The target is an RNA 2',3'-cyclic phosphodiesterase from a Micrarchaeota archaeon. Its binding site spans strands and loops rich in arginine and lysine, interspersed with aromatic side chains.

Target sequence: MPGHNSLNPGRILKTMRLFIAVPIPLNLKTRLEELGNEIKQEGIKLVKPENMHITLKFLGETSEEELEAIKNRLKNVRFGNFSCRVKDIGVFPNENYIRVVWAGSEDEGQMKSLAEAVQESLGGKKERFSSHITIGRVKKKVDLKNFLEAHRGEELGSFEVSEFRLMKSELKKEGPEYSVVETYPAEGADA

Starting binder, a helical miniprotein of 64 residues: SEDREELMEKVEEMDPKDRERMLRIIRYYLSSGKMNYAELLILVKDEEEEGDYESFFDFVKKML

Modelled complex:
């Protein structure tokens, strides 16, 4: 089971925070950073461009023993390339309670299908999936009405989804630092 | 109700110190009609990824 601390009799095993994500190209990260700068203010923590991604599945604290099984299962995920349109700016959970500011994506359900294939490869119960890129997190009550209205429905760019990655998250004082554990290409993405 | 089942599983998996406060928040927002299960689930999953429930609890307290 992903996200489970494993204990071996006689020792405590080290864990790491893992998640599975689709990377975002630099030109879109740059555009999203520009949008984030429009809401830069006290009480909003902006996501660093290098940390921007679409999460397919969060695994949480995972033991080193579980890691190799996860890698082997993820190698069996098959998917083809697809185009992802990044469009719209929104919030979670809703406009009366703004905790997260995000950019949405549209791809005829293909990102959801990929997230479901990942979930199925790892076992466990079906999970709700939301295809989005977090650009900022809100730490106190703010008024983003004008920002949201200005960018509602805005087309931000598109990119080819040709891989997903197993990522490691290290929580630091300055925010999380991410590193790539392994990359899983789409079928036929060799060129 | 799939959202309810997933939400409750996430809450049960939390450290005990966080679980009771999260349940009180969930009950408050559901009973007041301010959020539904899908909204609460999305919120909890984002806080799980962030890894800092104390910041979230402080934020909720300031909003109340």

All structures and outcomes here, whether gains, losses or no change, are computational predictions, not measurements. Mutations are always in the binder, and each design is built on and compared with the best design so far.

What happens when the starting binder receives p.Lys10Glu, p.Glu50Arg and p.Phe56Glu? The modelled interface deteriorates sharply, and the binder shifts position. Glu10 sits near the target's Glu127, while Arg50 trades a salt bridge to target Arg137 for like charges at Arg137 and Lys139. These repulsions may outweigh Glu56's new salt bridge to target Arg99.

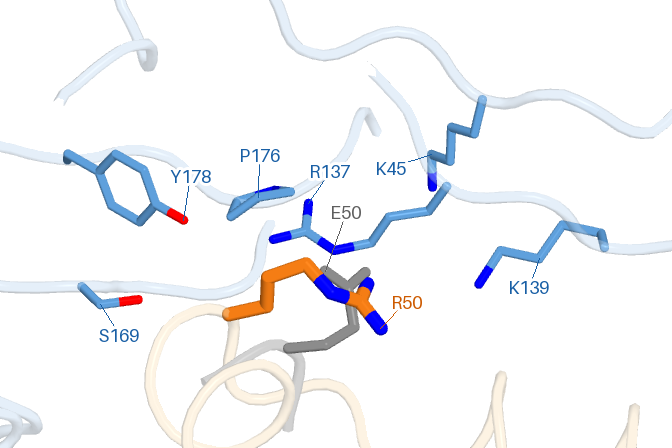
The p.Glu50Arg site near target Arg137, Lys139 and Pro176, with the old side chain gray, the new one orange and target residues blue. These views use one predicted model apiece and draw its polar contacts as dashes; the text follows the consensus of the predictions, so the two can differ.

How do p.Asp3Tyr and p.Ile42Tyr fare together? They are predicted to improve binding, and both are kept. In helix 1, Tyr3 lies against target Arg128 without aspartate's salt bridge, but binder Glu2 gains one there. In helix 3, Tyr42 still meets target Phe92 and touches Ser130 instead of Arg128. Aromatic rings can suit both arginine and phenylalanine, though neither mutation is tested alone.

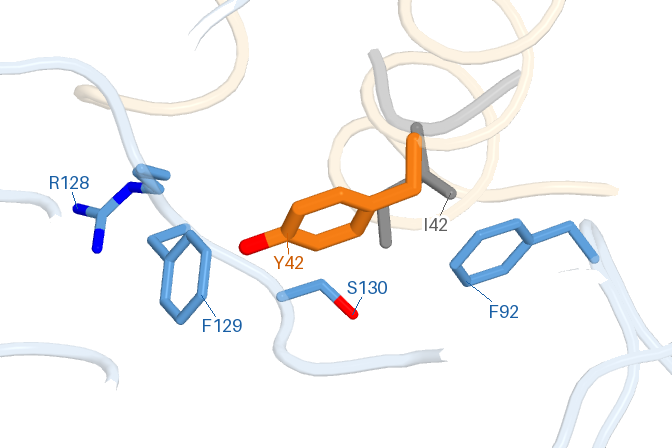
The p.Ile42Tyr site with target Phe92, Arg128 and Ser130.

What does p.Phe56Ala do in helix 4? It is predicted to diminish binding greatly. Phenylalanine rests against target Arg99, which alanine scarcely reaches. The lost contact is modest, so the ring may also support the binder's own packing.

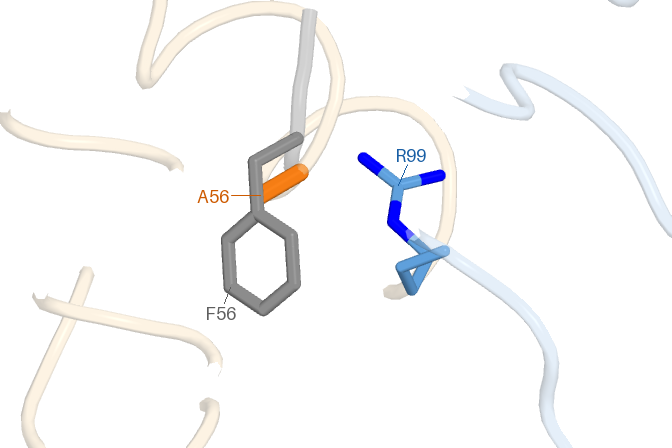
The p.Phe56Ala site with target Arg99.

And p.Leu41Arg, in helix 3? The prediction is that it is very harmful. Leucine offers target Arg128 an uncharged surface. Arginine keeps the contact and adds a hydrogen bond to that residue's backbone, but pairing two positive charges probably costs more.

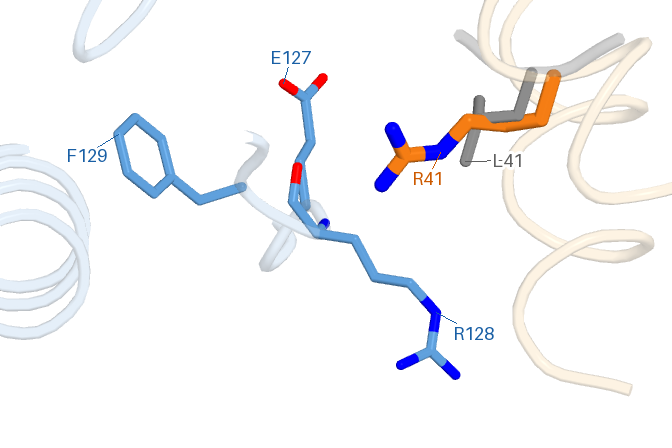
The p.Leu41Arg site with target Glu127, Arg128 and Phe129.

What follows from p.Lys45Gly with p.Asp46Tyr? The pair is predicted to impair binding severely. Glycine loses lysine's salt bridge to target Glu127 and hydrogen bond to the Arg128 backbone, and may loosen helix 3. Tyr46 still touches target Val100, but offers Arg137 packing and a hydrogen bond in place of a salt bridge. Either loss could matter.

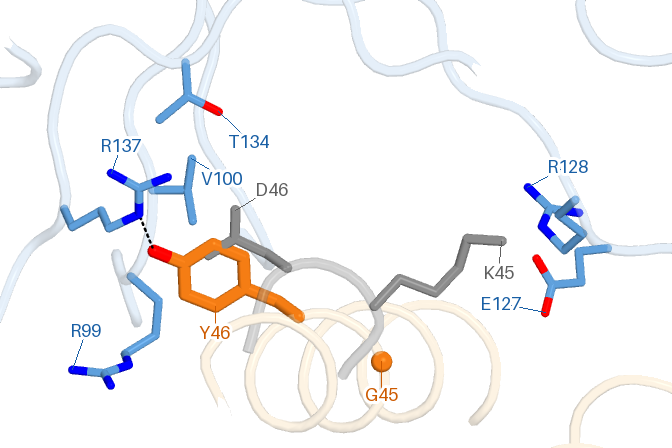
The p.Lys45Gly and p.Asp46Tyr sites with target Val100, Glu127, Arg128 and Arg137.

How does the binder respond to p.Glu49Asn, p.Glu50Ser and p.Phe56Val? Its modelled interface deteriorates markedly. Asn49 adds hydrogen bonds to target His53 and Ser169, but Ser50 leaves target Arg137 for Pro176, and Val56 only grazes Arg99. Given the alanine result, losing Phe56 is a plausible cause.

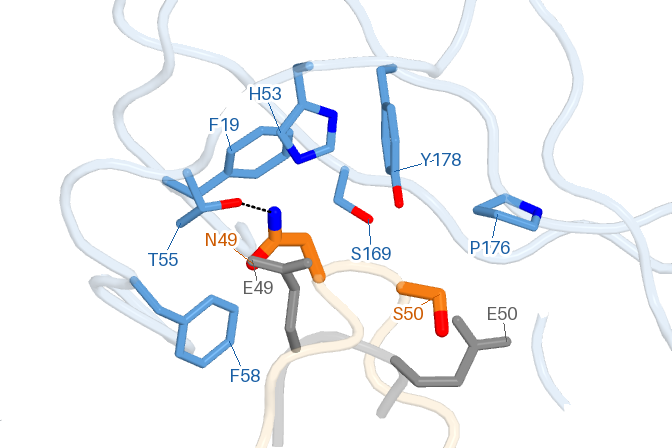
The p.Glu49Asn and p.Glu50Ser sites with target His53, Thr55, Ser169 and Pro176.

What about p.Glu6Arg, p.Met35Val and p.Tyr42Ile? Together they are predicted to be harmless, with no clear gain, and are not kept. Arg6 leaves target Glu127 and Arg128 to hydrogen-bond with the Lys126 backbone. Loop residue Val35 covers target Pro93 and Tyr97 as methionine does, and Ile42 retains Phe92 but loses Ser130. Preserved hydrophobic contacts may explain the tolerance.

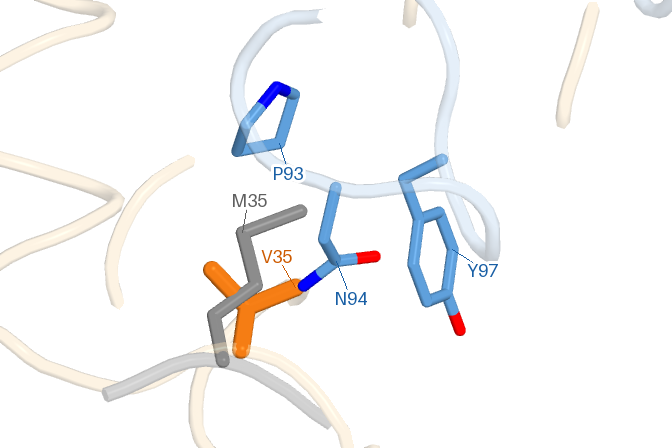
The p.Met35Val site with target Pro93, Asn94 and Tyr97.

What is the effect of p.Glu50Gln alone? It is predicted to boost binding and joins the best design so far. Glutamine stays against target Arg137 but gives up the salt bridge, so the contacts do not readily explain the gain. Perhaps it eases repulsion within the acidic end of the binder's helix 3.

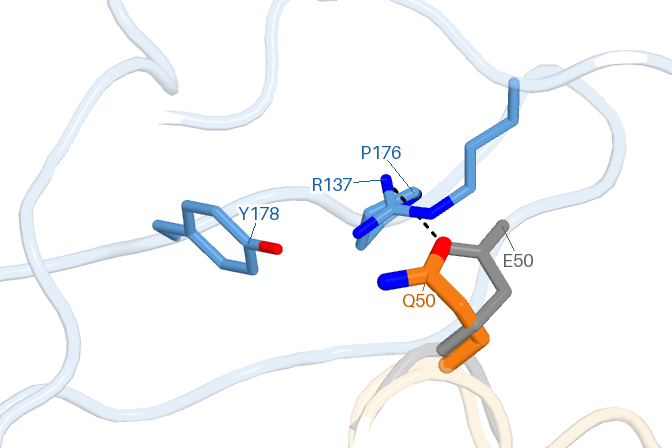
The p.Glu50Gln site with target Arg137, Pro176 and Tyr178.

Where do p.Glu6Met, p.Gly51Ala and p.Phe59Trp lead? The modelled interface deteriorates substantially. Met6 loses glutamate's hydrogen bond to the target Arg128 backbone. Ala51 barely meets the target, but could strain a loop that needs glycine's flexibility. Trp59 exchanges target Val138 and Lys140 for Tyr97 and Ile98, hydrogen-bonding to the Ile98 backbone. This design cannot separate the three effects.

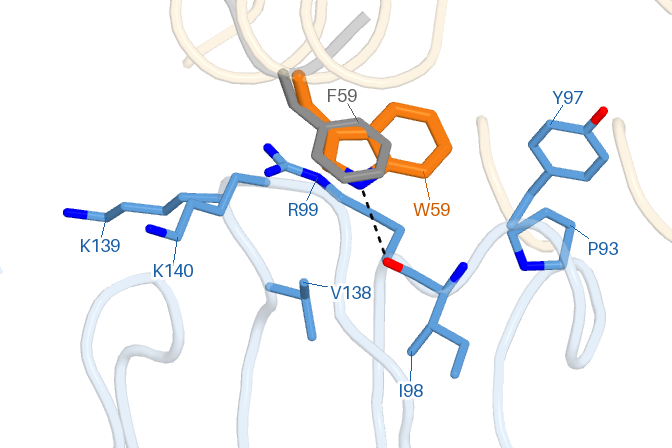
The p.Phe59Trp site with target Tyr97, Ile98, Arg99 and Lys139.

How do p.Tyr3Asp and p.Glu9Asp compare with the best design so far? Predicted binding is essentially unchanged, and neither is retained. Asp3 restores its salt bridge to target Arg128 as binder Glu2 loses its own, while Asp9 forms one with target Lys125. Helix 1 seems able to serve this loop in several ways.

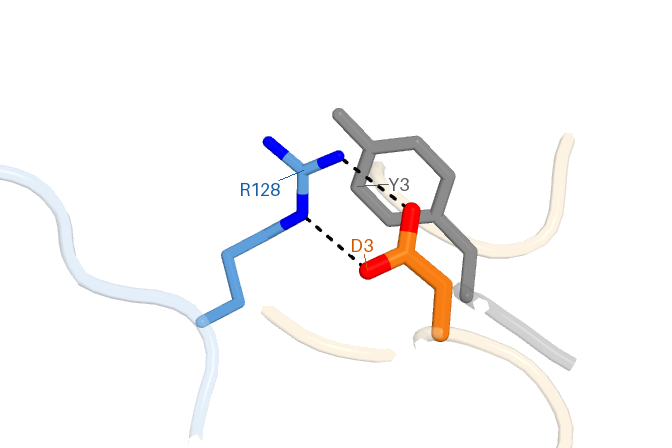
The p.Tyr3Asp site with target Arg128.

What comes of p.Tyr3Lys with p.Lys34Trp? They are predicted to impair binding considerably. Lys3 brings positive charge to target Arg128, a likely penalty. In the binder's loop, Trp34 keeps the backbone hydrogen bond to target Asn94 but rests on Asn96 instead of Tyr97, which may also count.

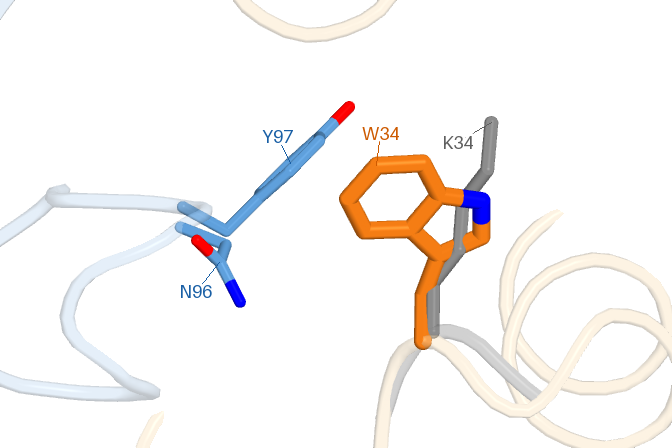
The p.Lys34Trp site with target Asn96 and Tyr97.

What if p.Tyr29Phe, p.Glu39Gln and p.Phe59Trp are combined? The modelled interface improves, and all three carry forward. Phe29 in helix 2 stays against target Tyr97, and Gln39 preserves the contacts with Pro93 and Asn94. Trp59 again reaches Tyr97 and bonds to the Ile98 backbone, which phenylalanine's ring cannot do. That makes it a plausible contributor, and suggests its earlier companions caused that design's decline.

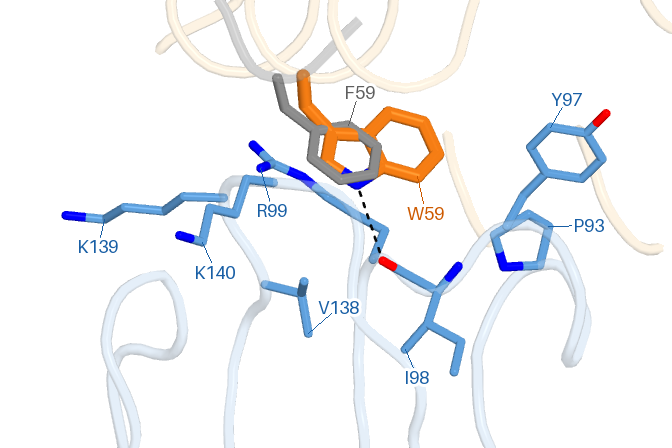
The p.Phe59Trp site with target Pro93, Tyr97, Ile98 and Arg99.

How do p.Glu6Tyr, p.Lys34Thr and p.Trp59Lys play out? This trio is predicted to be very harmful. Tyr6 loses the hydrogen bond to the target Arg128 backbone, and Thr34 loses touch with Tyr97. Lys59 bonds to the target Lys139 backbone, but abandons Tyr97 and Ile98 and brings like charge to Arg99. Each change could contribute.

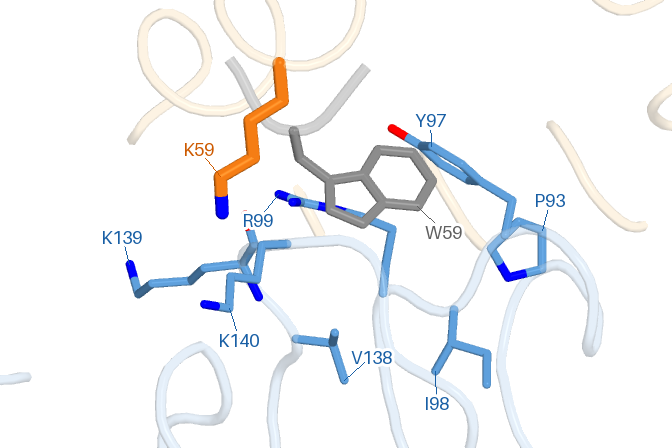
The p.Trp59Lys site with target Tyr97, Ile98, Arg99 and Lys139.

What do p.Leu43Ala and p.Glu49Arg bring? They are predicted to diminish binding. The shorter Ala43 still touches target Pro93 but no longer Arg99. Arg49 lies against target Thr55 and Phe58, yet the backbone hydrogen bond to Arg17 disappears. Both losses may weaken the hold of helix 3.

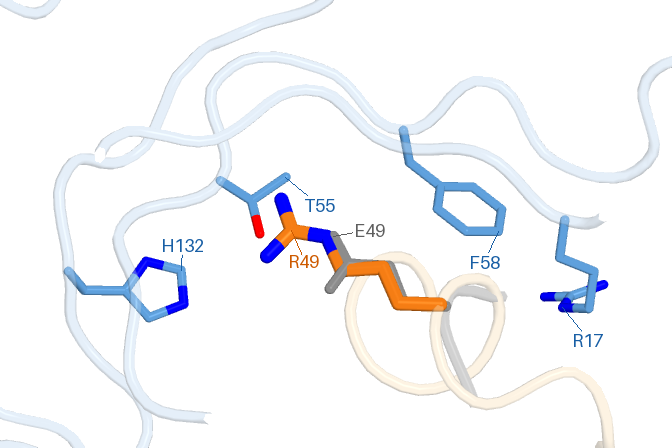
The p.Glu49Arg site with target Arg17, Thr55 and Phe58.

What is the result of p.Phe29Glu with p.Phe56Gln? The modelled interface deteriorates badly as the binder repositions. Glu29 replaces ring packing on target Tyr97 with a hydrogen bond and forms a salt bridge to Arg99, while Gln56, unlike the lightly touching phenylalanine, hydrogen-bonds with Arg99. These polar links apparently cannot replace two aromatic rings.

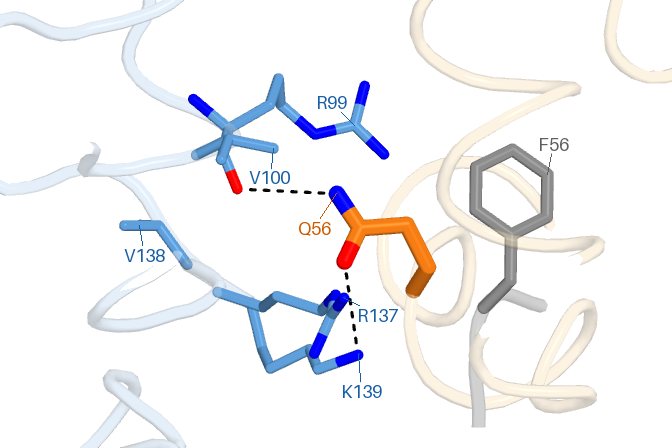
The p.Phe56Gln site with target Arg99, Val100 and Arg137, the old binder laid onto the new pose.

What happens with p.Glu47Arg and p.Phe56Leu? Predicted binding is greatly impaired. Reversing the charge at 47 removes a salt bridge to target Arg99 and leaves no stable contact. Leu56 meets Arg99 more closely than phenylalanine does, so touching that residue is evidently not enough.

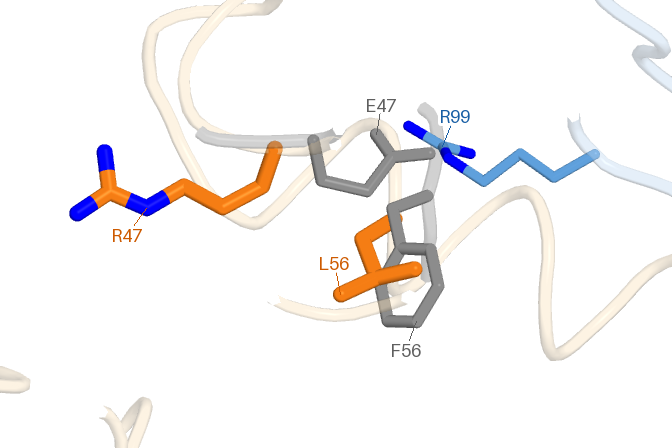
The p.Glu47Arg and p.Phe56Leu sites with target Arg99.

The best design overall carries p.Asp3Tyr, p.Tyr29Phe, p.Glu39Gln, p.Ile42Tyr, p.Glu50Gln and p.Phe59Trp. It is predicted to bind far better than the starting binder, with a confidently modelled interface.

Its sequence: SEYREELMEKVEEMDPKDRERMLRIIRYFLSSGKMNYAQLLYLVKDEEEQGDYESFFDWVKKML

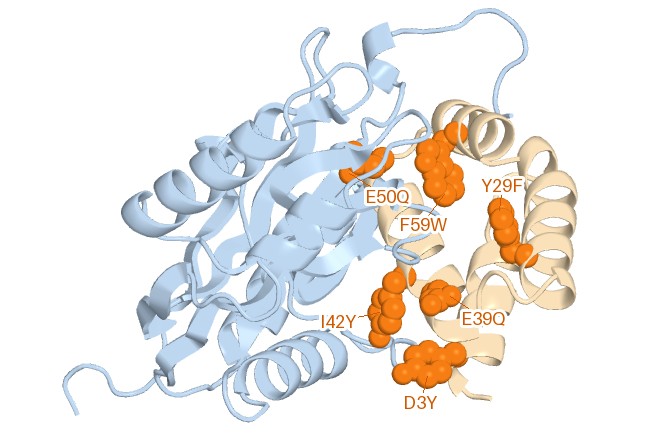
The whole final complex, with the target pale blue, the binder pale orange and side chains differing from the start as orange spheres.

The predictions favor a binder that combines hydrophobic packing with well-placed charges, though most positions are tested only in combination. Binder Phe29, Met35, Tyr42, Leu43 and Trp59 cover the target's Phe92, Pro93, Tyr97 and Ile98, with some apparent latitude at 35 and 42. Phe56 is worth keeping despite its slight contact, since every design replacing it fares much worse.

Among polar contacts, the favored binder pairs Asp46 with target Arg137, Glu47 with Arg99 and Lys45 with Glu127, while the backbone at 48 and 49 holds Arg17. Position 50 prefers neutral glutamine to glutamate. Beside target Arg128, the models favor leucine at binder position 41 and accept tyrosine or aspartate at 3. They argue against placing positive charge next to the target's arginines, and against trading aromatic rings for extra polar contacts.